User: The target is the S23 ribosomal protein from Bacteroidota: MRDYKKYKVWELGHKISSMIYKLTSVFPKEEIYSLTSQMRRASYSIPSNIVEGCGRETDQEFKRYLTITRGSATELEYFLFLVKDLGIINQNDFDKVNENVNRVKRCLNNLINKI
The starting design is a 94-residue minibinder: MSRLERLARFVRRKIRKVRSYKDDGNSEREDAEIQALLRFVRFAREFVKRSKSKDPKRFEKQKKITLKVLKDAEKFLLDKLRRRAERRRRRRRR

In silico complex, binder last:
Amino acid sequence: MRDYKKYKVWELGHKISSMIYKLTSVFPKEEIYSLTSQMRRASYSIPSNIVEGCGRETDQEFKRYLTITRGSATELEYFLFLVKDLGIINQNDFDKVNENVNRVKRCLNNLINKI
Amino acid sequence: MSRLERLARFVRRKIRKVRSYKDDGNSEREDAEIQALLRFVRFAREFVKRSKSKDPKRFEKQKKITLKVLKDAEKFLLDKLRRRAERRRRRRRR
């Protein structure tokens, strides 16, 4: 069993989740409320899938959860594009969050390749 | 370029990347990316259906174009996942 707190990718995922919660807290509630829930779900999935993978007994299952985590990061990236394009967030906020999403994806790729 | 045009171009670009994934591929990473794009496309399709504009004629023309891109993308992604899953089952049974 692995300690998830020792993994940089978990720390980055936790940070992204916090950033997304704060970012979406000021979104207009009307037509974009479903955007808020989708972005929060995708962001929460990143650290939670890492934690779940750390609880698995085999390296094969751990790698499977890291692969699922990369999918969640990719999904969040797509929603970030949409909310930037809609003008709900500005370029600076997009760049900050998206840079961390890309760091998570790189860390996931490196970790998956080591296992 | 309008917001709907940018969305359609974005989806077309991501679909081109997914087309490069082999149907007989066994990459869980690729499948997770296809599924992530499929979930986004399904959301975007409903989001675009509900959208409105102050300039309805030009907007509605582009809306129809963007909805077709999203519909075609959804069909392609579902078919891609199905073919890859079917190819994996055939390999296991040999």
How does it sit?

Advisor: Its first two helices lie against a mostly helical face of the target. From helix 1, Phe10 rests on target Tyr78 and Phe81, and Arg6 pairs with target Asp85. From helix 2, Phe40, Phe43 and Phe47 cover a hydrophobic patch including target Leu35, Phe79, Leu82 and Leu86, while Glu33 and Arg39 form salt bridges with target Arg70 and Glu75. All structures and binding changes here are computed, with no measurement to confirm them.

User: What do R6K, R39N and F40T do together?

Advisor: The modelled interaction gets much weaker. Lys6 loses the salt bridge to target Asp85, and Asn39 trades the one to Glu75 for a hydrogen bond. Thr40 keeps target Tyr78 but lets go of Phe79 and Leu82. Any of these losses could contribute.

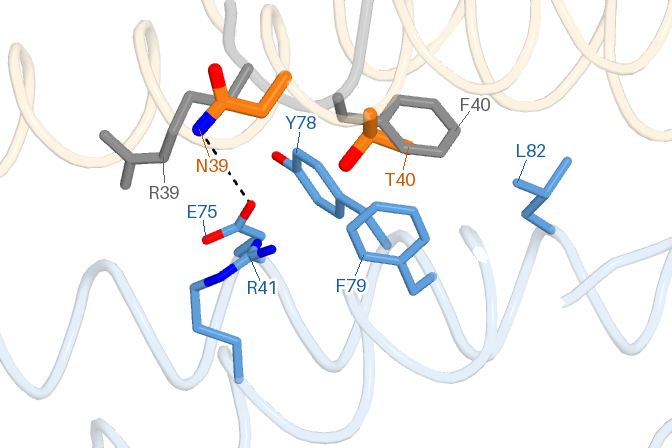
F40T and R39N near target Glu75, Tyr78, Phe79 and Leu82, with old side chains gray, new ones orange and target residues blue. Here and below, any dashes link polar atoms that lie close in one sampled model; the description keeps to bonds found in a majority of the models.

User: What about L7F?

Advisor: This variant is predicted to interact far more weakly than the start. Leu7 only grazes target Phe81 and Asp85, whereas Phe7 lies against Leu82. Binder Ala32 and Arg39 lose packing on target Thr67 and Glu75, so the ring may shift how this design sits.

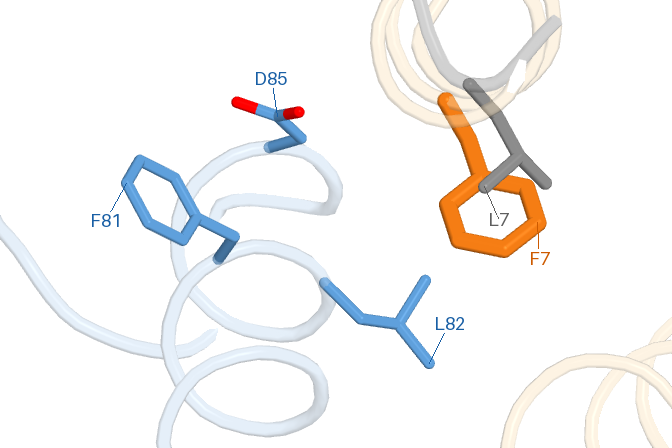
L7F beside target Phe81, Leu82 and Asp85.

User: And L7Y with L37D and F40Y?

Advisor: The modelled interaction weakens sharply, and no reliable pose emerges. Binder Leu37 and Phe40 originally rest on target Tyr78. Burying a charge or an extra hydroxyl there could be costly, though the substitutions cannot be judged separately.

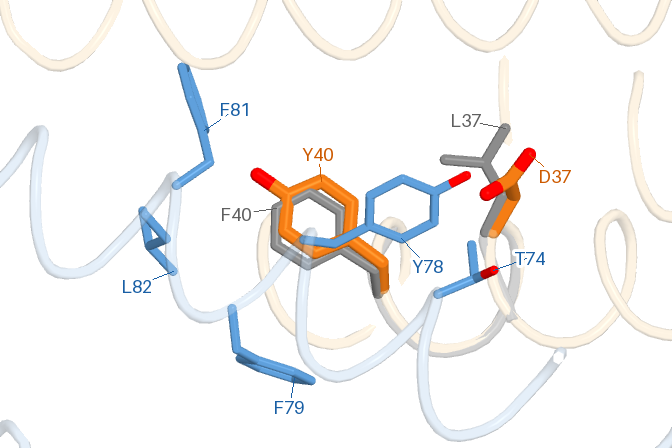
F40Y and L37D, laid onto the earlier pose, near target Tyr78, Phe79 and Leu82.

User: How does R29V fare?

Advisor: The modelled interaction gets stronger, making this the best design so far. Arg29 in helix 2 sits against target Arg70, positive beside positive. Valine removes that likely repulsion and finds a hydrophobic partner in target Ile112.

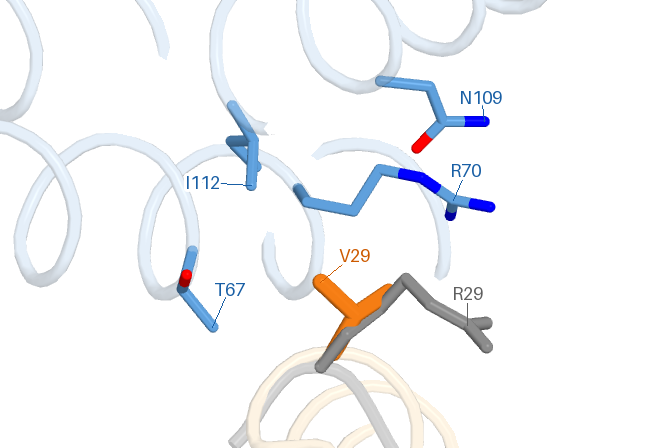
R29V near target Arg70 and Ile112.

User: Suppose that design takes V11T, K14F and F40A.

Advisor: The predicted interaction strengthens, and all three are carried forward. Val11 has no steady partner, but Thr11 hydrogen-bonds to target Tyr78. Phe14 extends the lysine's contact with Tyr78 to target Glu77 and Phe81. Ala40 gives up target Leu82 yet still touches Tyr78 and Phe79. The changes may accommodate Tyr78 better, but none can claim the gain alone.

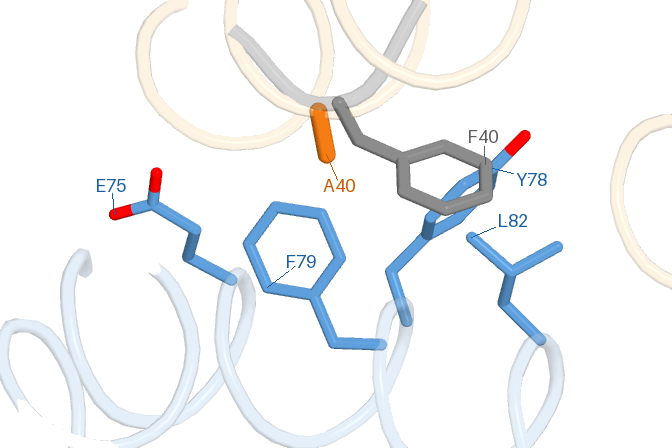
F40A beside target Tyr78, Phe79 and Leu82.

User: What follows from R3D, R39K and F43M?

Advisor: A much weaker modelled interaction than the best design so far, with no dependable pose. Arg3 normally hydrogen-bonds to the backbone of target Leu86, and aspartate would bring negative charge near target Asp85. The variant also alters Arg39, which pairs with target Glu75, and removes the Phe43 ring from target Ser34, Leu35, Gln38 and Phe79.

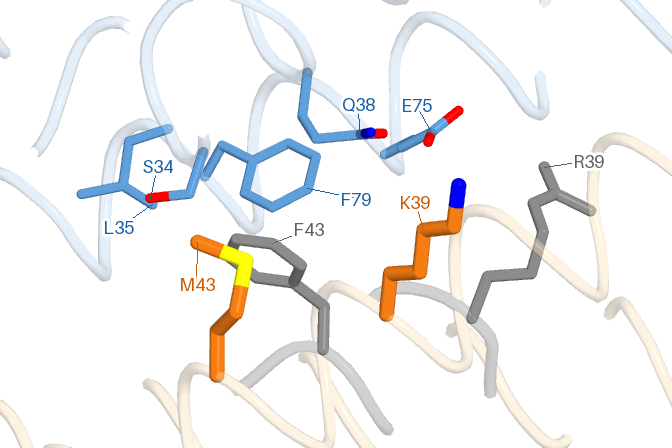
F43M and R39K near target Leu35, Gln38, Glu75 and Phe79.

User: And E28Q, A40L and F43L?

Advisor: Predicted binding is far weaker here too, and the pose is uncertain. Glu28 merely brushes target Thr67, so the other substitutions are likelier causes. Leu40 may fit poorly against target Tyr78 and Phe79, and Leu43 may not fill the space the ring occupies.

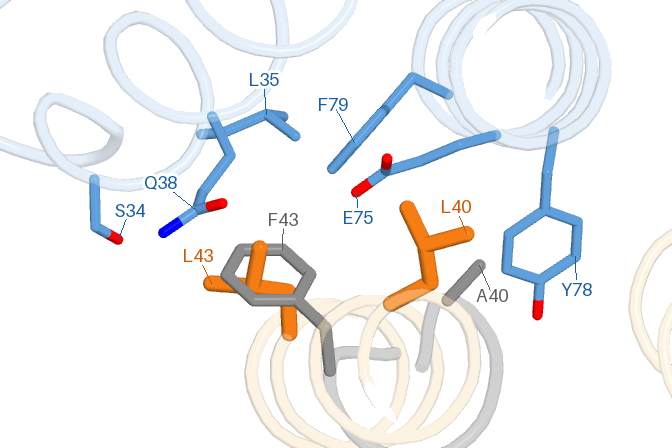
F43L and A40L near target Leu35, Gln38, Tyr78 and Phe79.

User: What does R58K do?

Advisor: The modelled interaction is essentially unchanged. Neither side chain at this helix 3 position holds a contact with the target, and Arg58 stays.

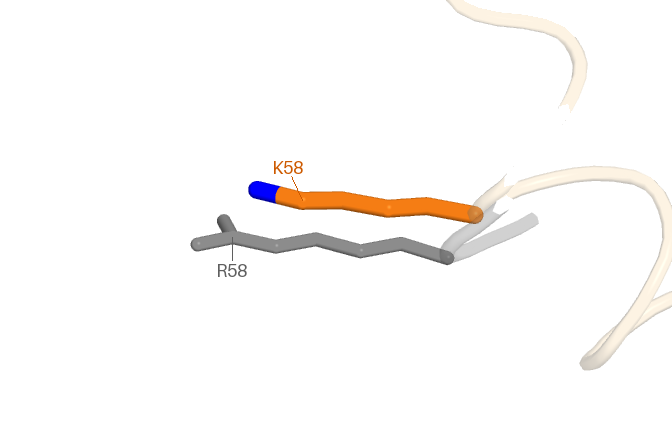
R58K, with no target residue close enough to draw.

User: How about L70F?

Advisor: Predicted strength stays about level, so it is not kept. From helix 3, both leucine and phenylalanine only skim target Tyr78.

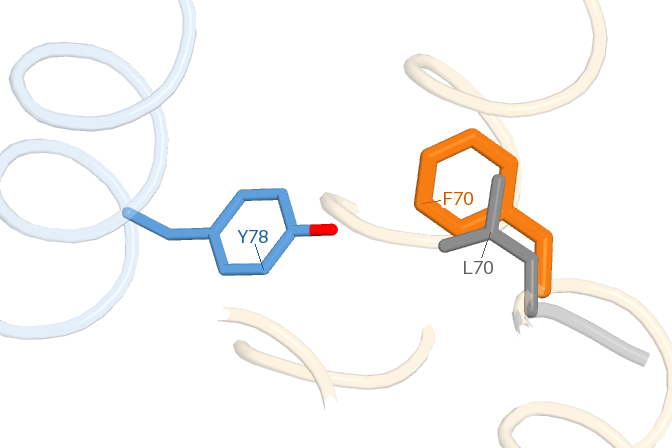
L70F near target Tyr78.

User: What happens with E33Q?

Advisor: The modelled interaction becomes much weaker. In the best design so far, Glu33 hydrogen-bonds to target Thr74 and rests against it, while Gln33 hardly reaches Gly71. Binder Arg6, Thr11 and Leu37 also lose contacts, suggesting a wider shift that the local chemistry does not readily explain.

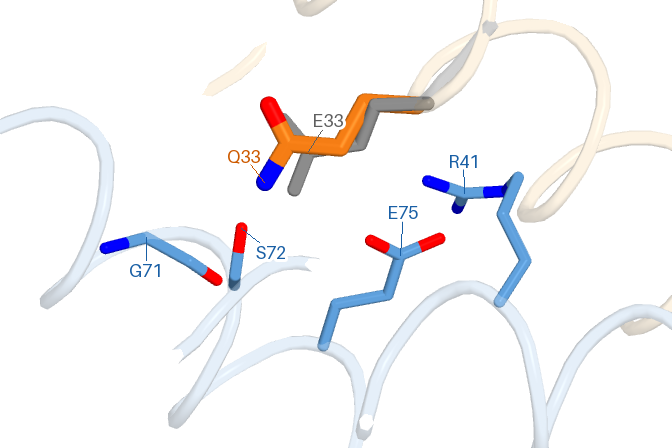
E33Q, with the old binder laid onto the new pose, near target Gly71, Ser72 and Glu75.

User: And S51L?

Advisor: It strengthens the modelled interaction and joins the best design so far. This loop serine has no steady target contact, and leucine only just reaches target Leu86. Binder Phe47 regains contact with target Leu35, but it does so with L70F too, so the contacts leave the gain largely unexplained.

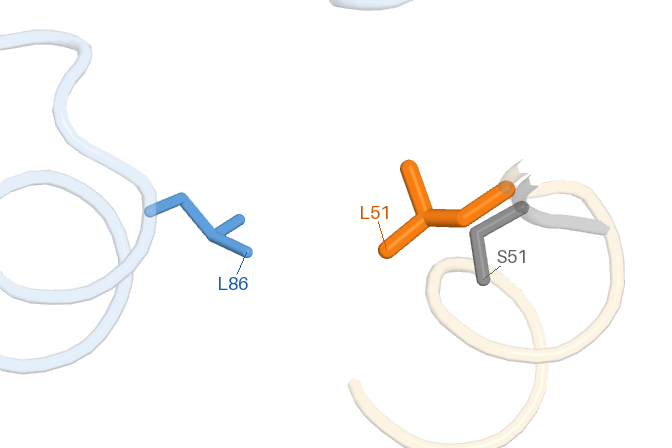
S51L near target Leu86.

User: What about F10T, K17E and E33I?

Advisor: The modelled interaction grows stronger, and all three are kept. Thr10 covers less than phenylalanine but retains target Phe81 and hydrogen-bonds to Asp85, although binder Arg6 loses its salt bridge there. Glu17 has no steady partner, but replacing lysine removes a positive charge near target Arg70 and Lys105. Ile33 leaves target Thr74 to lie along Arg70, so glutamate is not indispensable at 33. Each one's share is unknown.

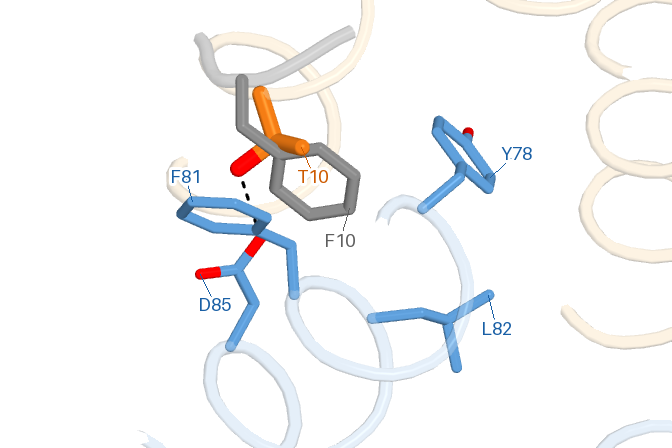
F10T beside target Tyr78, Phe81, Leu82 and Asp85.

User: What if L7F comes with V29I and A36G?

Advisor: Predicted binding holds about steady, and the variant is set aside. Phe7 adds target Tyr78 and Asp85 to the leucine's contact with Leu82, Ile29 adds target Asn109, and Gly36 loosens contact with target Gly71. Gains and losses may cancel. The contrast with L7F earlier suggests that the ring's effect depends on its neighbours.

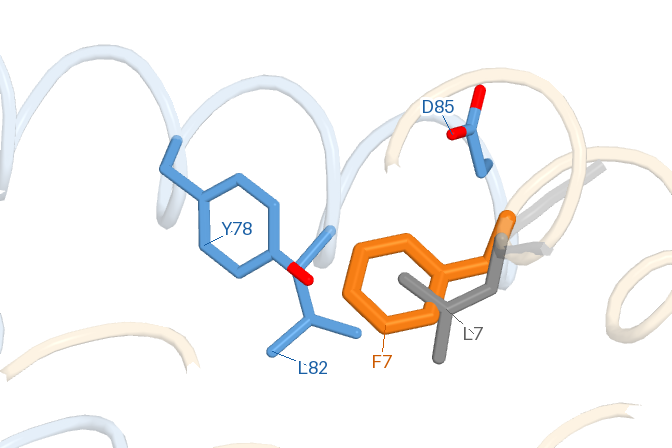
L7F near target Tyr78, Leu82 and Asp85.

User: And L7I?

Advisor: There is no real change in the modelled interaction. Isoleucine keeps target Leu82 and also reaches Leu86, to no clear benefit, so Leu7 remains.

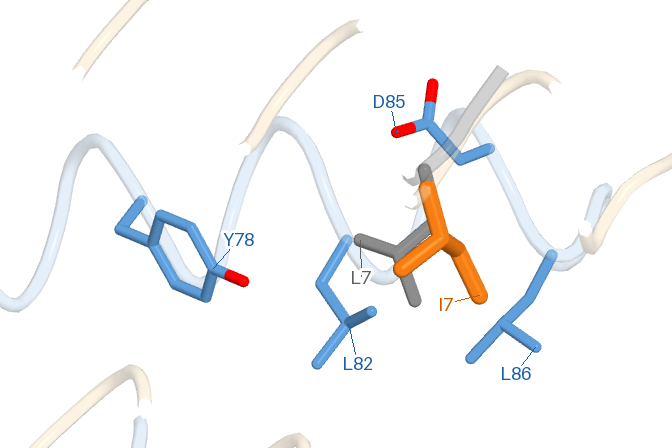
L7I beside target Leu82 and Leu86.

User: What does R6K do alone?

Advisor: The predicted interaction is about as strong, and Arg6 is retained. Lysine still lies against target Asp85 but loses the hydrogen bond to its backbone. Binder Arg3 gains one to the backbone of target Leu86, which may compensate.

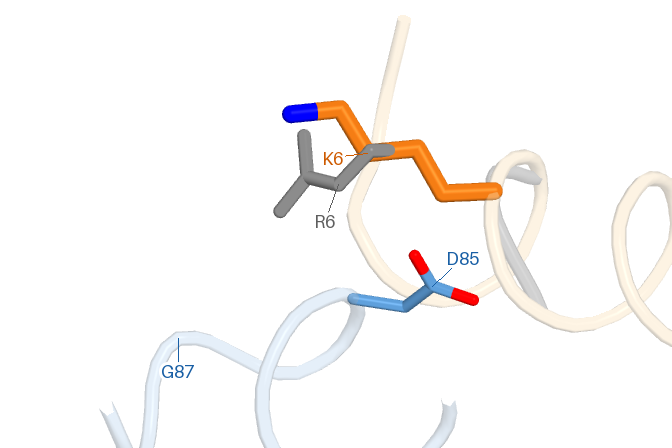
R6K near target Asp85 and Gly87.

User: How does L4Y fare?

Advisor: It makes little difference to the modelled interaction and is not adopted. Leu4 scarcely meets target Leu86, and tyrosine finds no steady partner.

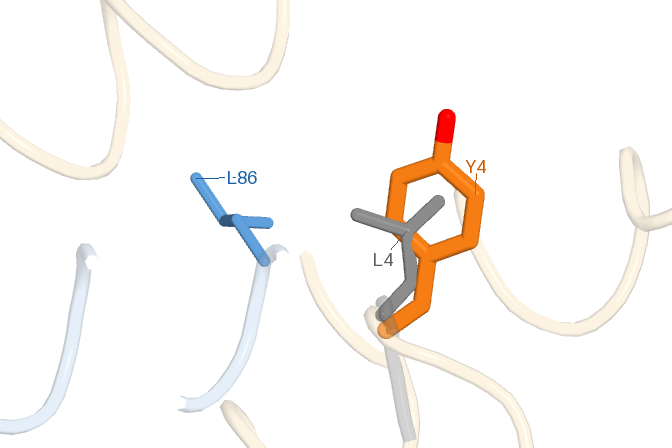
L4Y near target Leu86.

User: And S27D, V29L and Q62D?

Advisor: Modelled binding stays much the same, so none is kept. Binder positions 27 and 62 remain clear of the target. Leu29 adds target Thr67 and Arg70 to the valine's contact with Ile112, without evident gain.

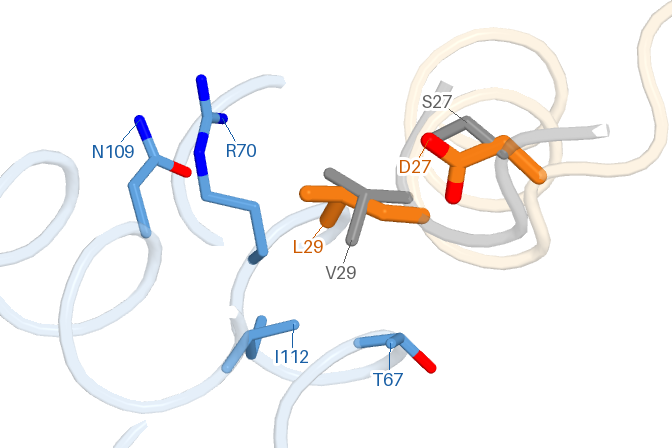
V29L and S27D near target Thr67, Arg70 and Ile112.

User: What about L37I?

Advisor: The modelled interaction is roughly unchanged, and Leu37 stays. Isoleucine keeps target Thr74 but loses Tyr78, while binder Ala36 picks up target Glu75.

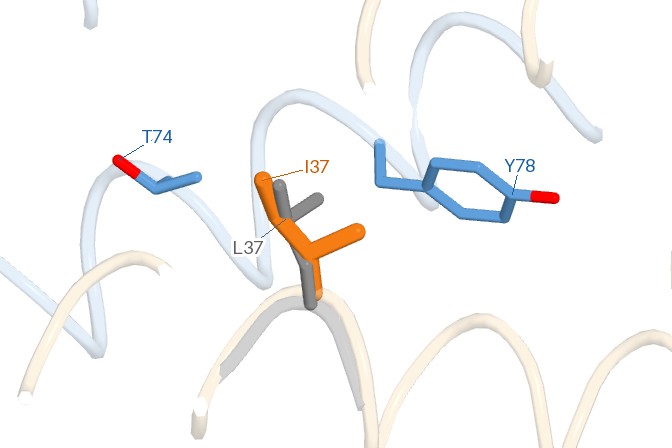
L37I beside target Thr74 and Tyr78.

User: Which design is best overall?

Advisor: The one carrying F10T, V11T, K14F, K17E, R29V, E33I, F40A and S51L. Its modelled interaction is much stronger than the start's, and its interface is predicted with confidence.

Its sequence is: MSRLERLARTTRRFIREVRSYKDDGNSEVEDAIIQALLRAVRFAREFVKRLKSKDPKRFEKQKKITLKVLKDAEKFLLDKLRRRAERRRRRRRR

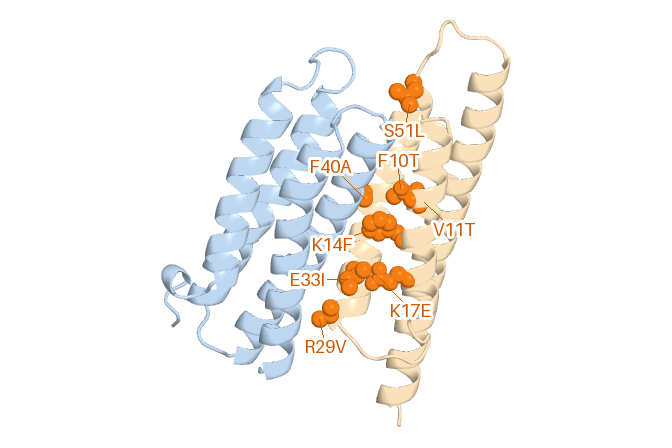
The final complex, with the target pale blue, the binder pale orange and side chains that differ from the start as orange spheres.

User: So what does this target want from a binder?

Advisor: The predictions favor surrounding target Tyr78 with an aromatic ring at binder position 14, a hydrogen-bonding threonine at 11, an aliphatic side chain at 37 and alanine at 40. Threonine at 10 suits target Phe81 and Asp85. Phe43 and Phe47 cover the patch around target Leu35, with leucine favored at 51, and Arg39 pairs with target Glu75. Near target Arg70 and Ile112, they favor aliphatic side chains at 29 and 33 and no positive charge at 17 or 29. Several of these preferences rest on substitutions made together.

They argue against glutamine at 33 and call for caution with a ring at 7. Variants that replace Arg39 or Phe43, put aspartate at 3 or 37, or put threonine, tyrosine or leucine at 40 all have much weaker predicted binding, though always alongside other substitutions. Simply adding contacts at 7 or 29, or altering helix 3 at the positions tried, brings no predicted gain.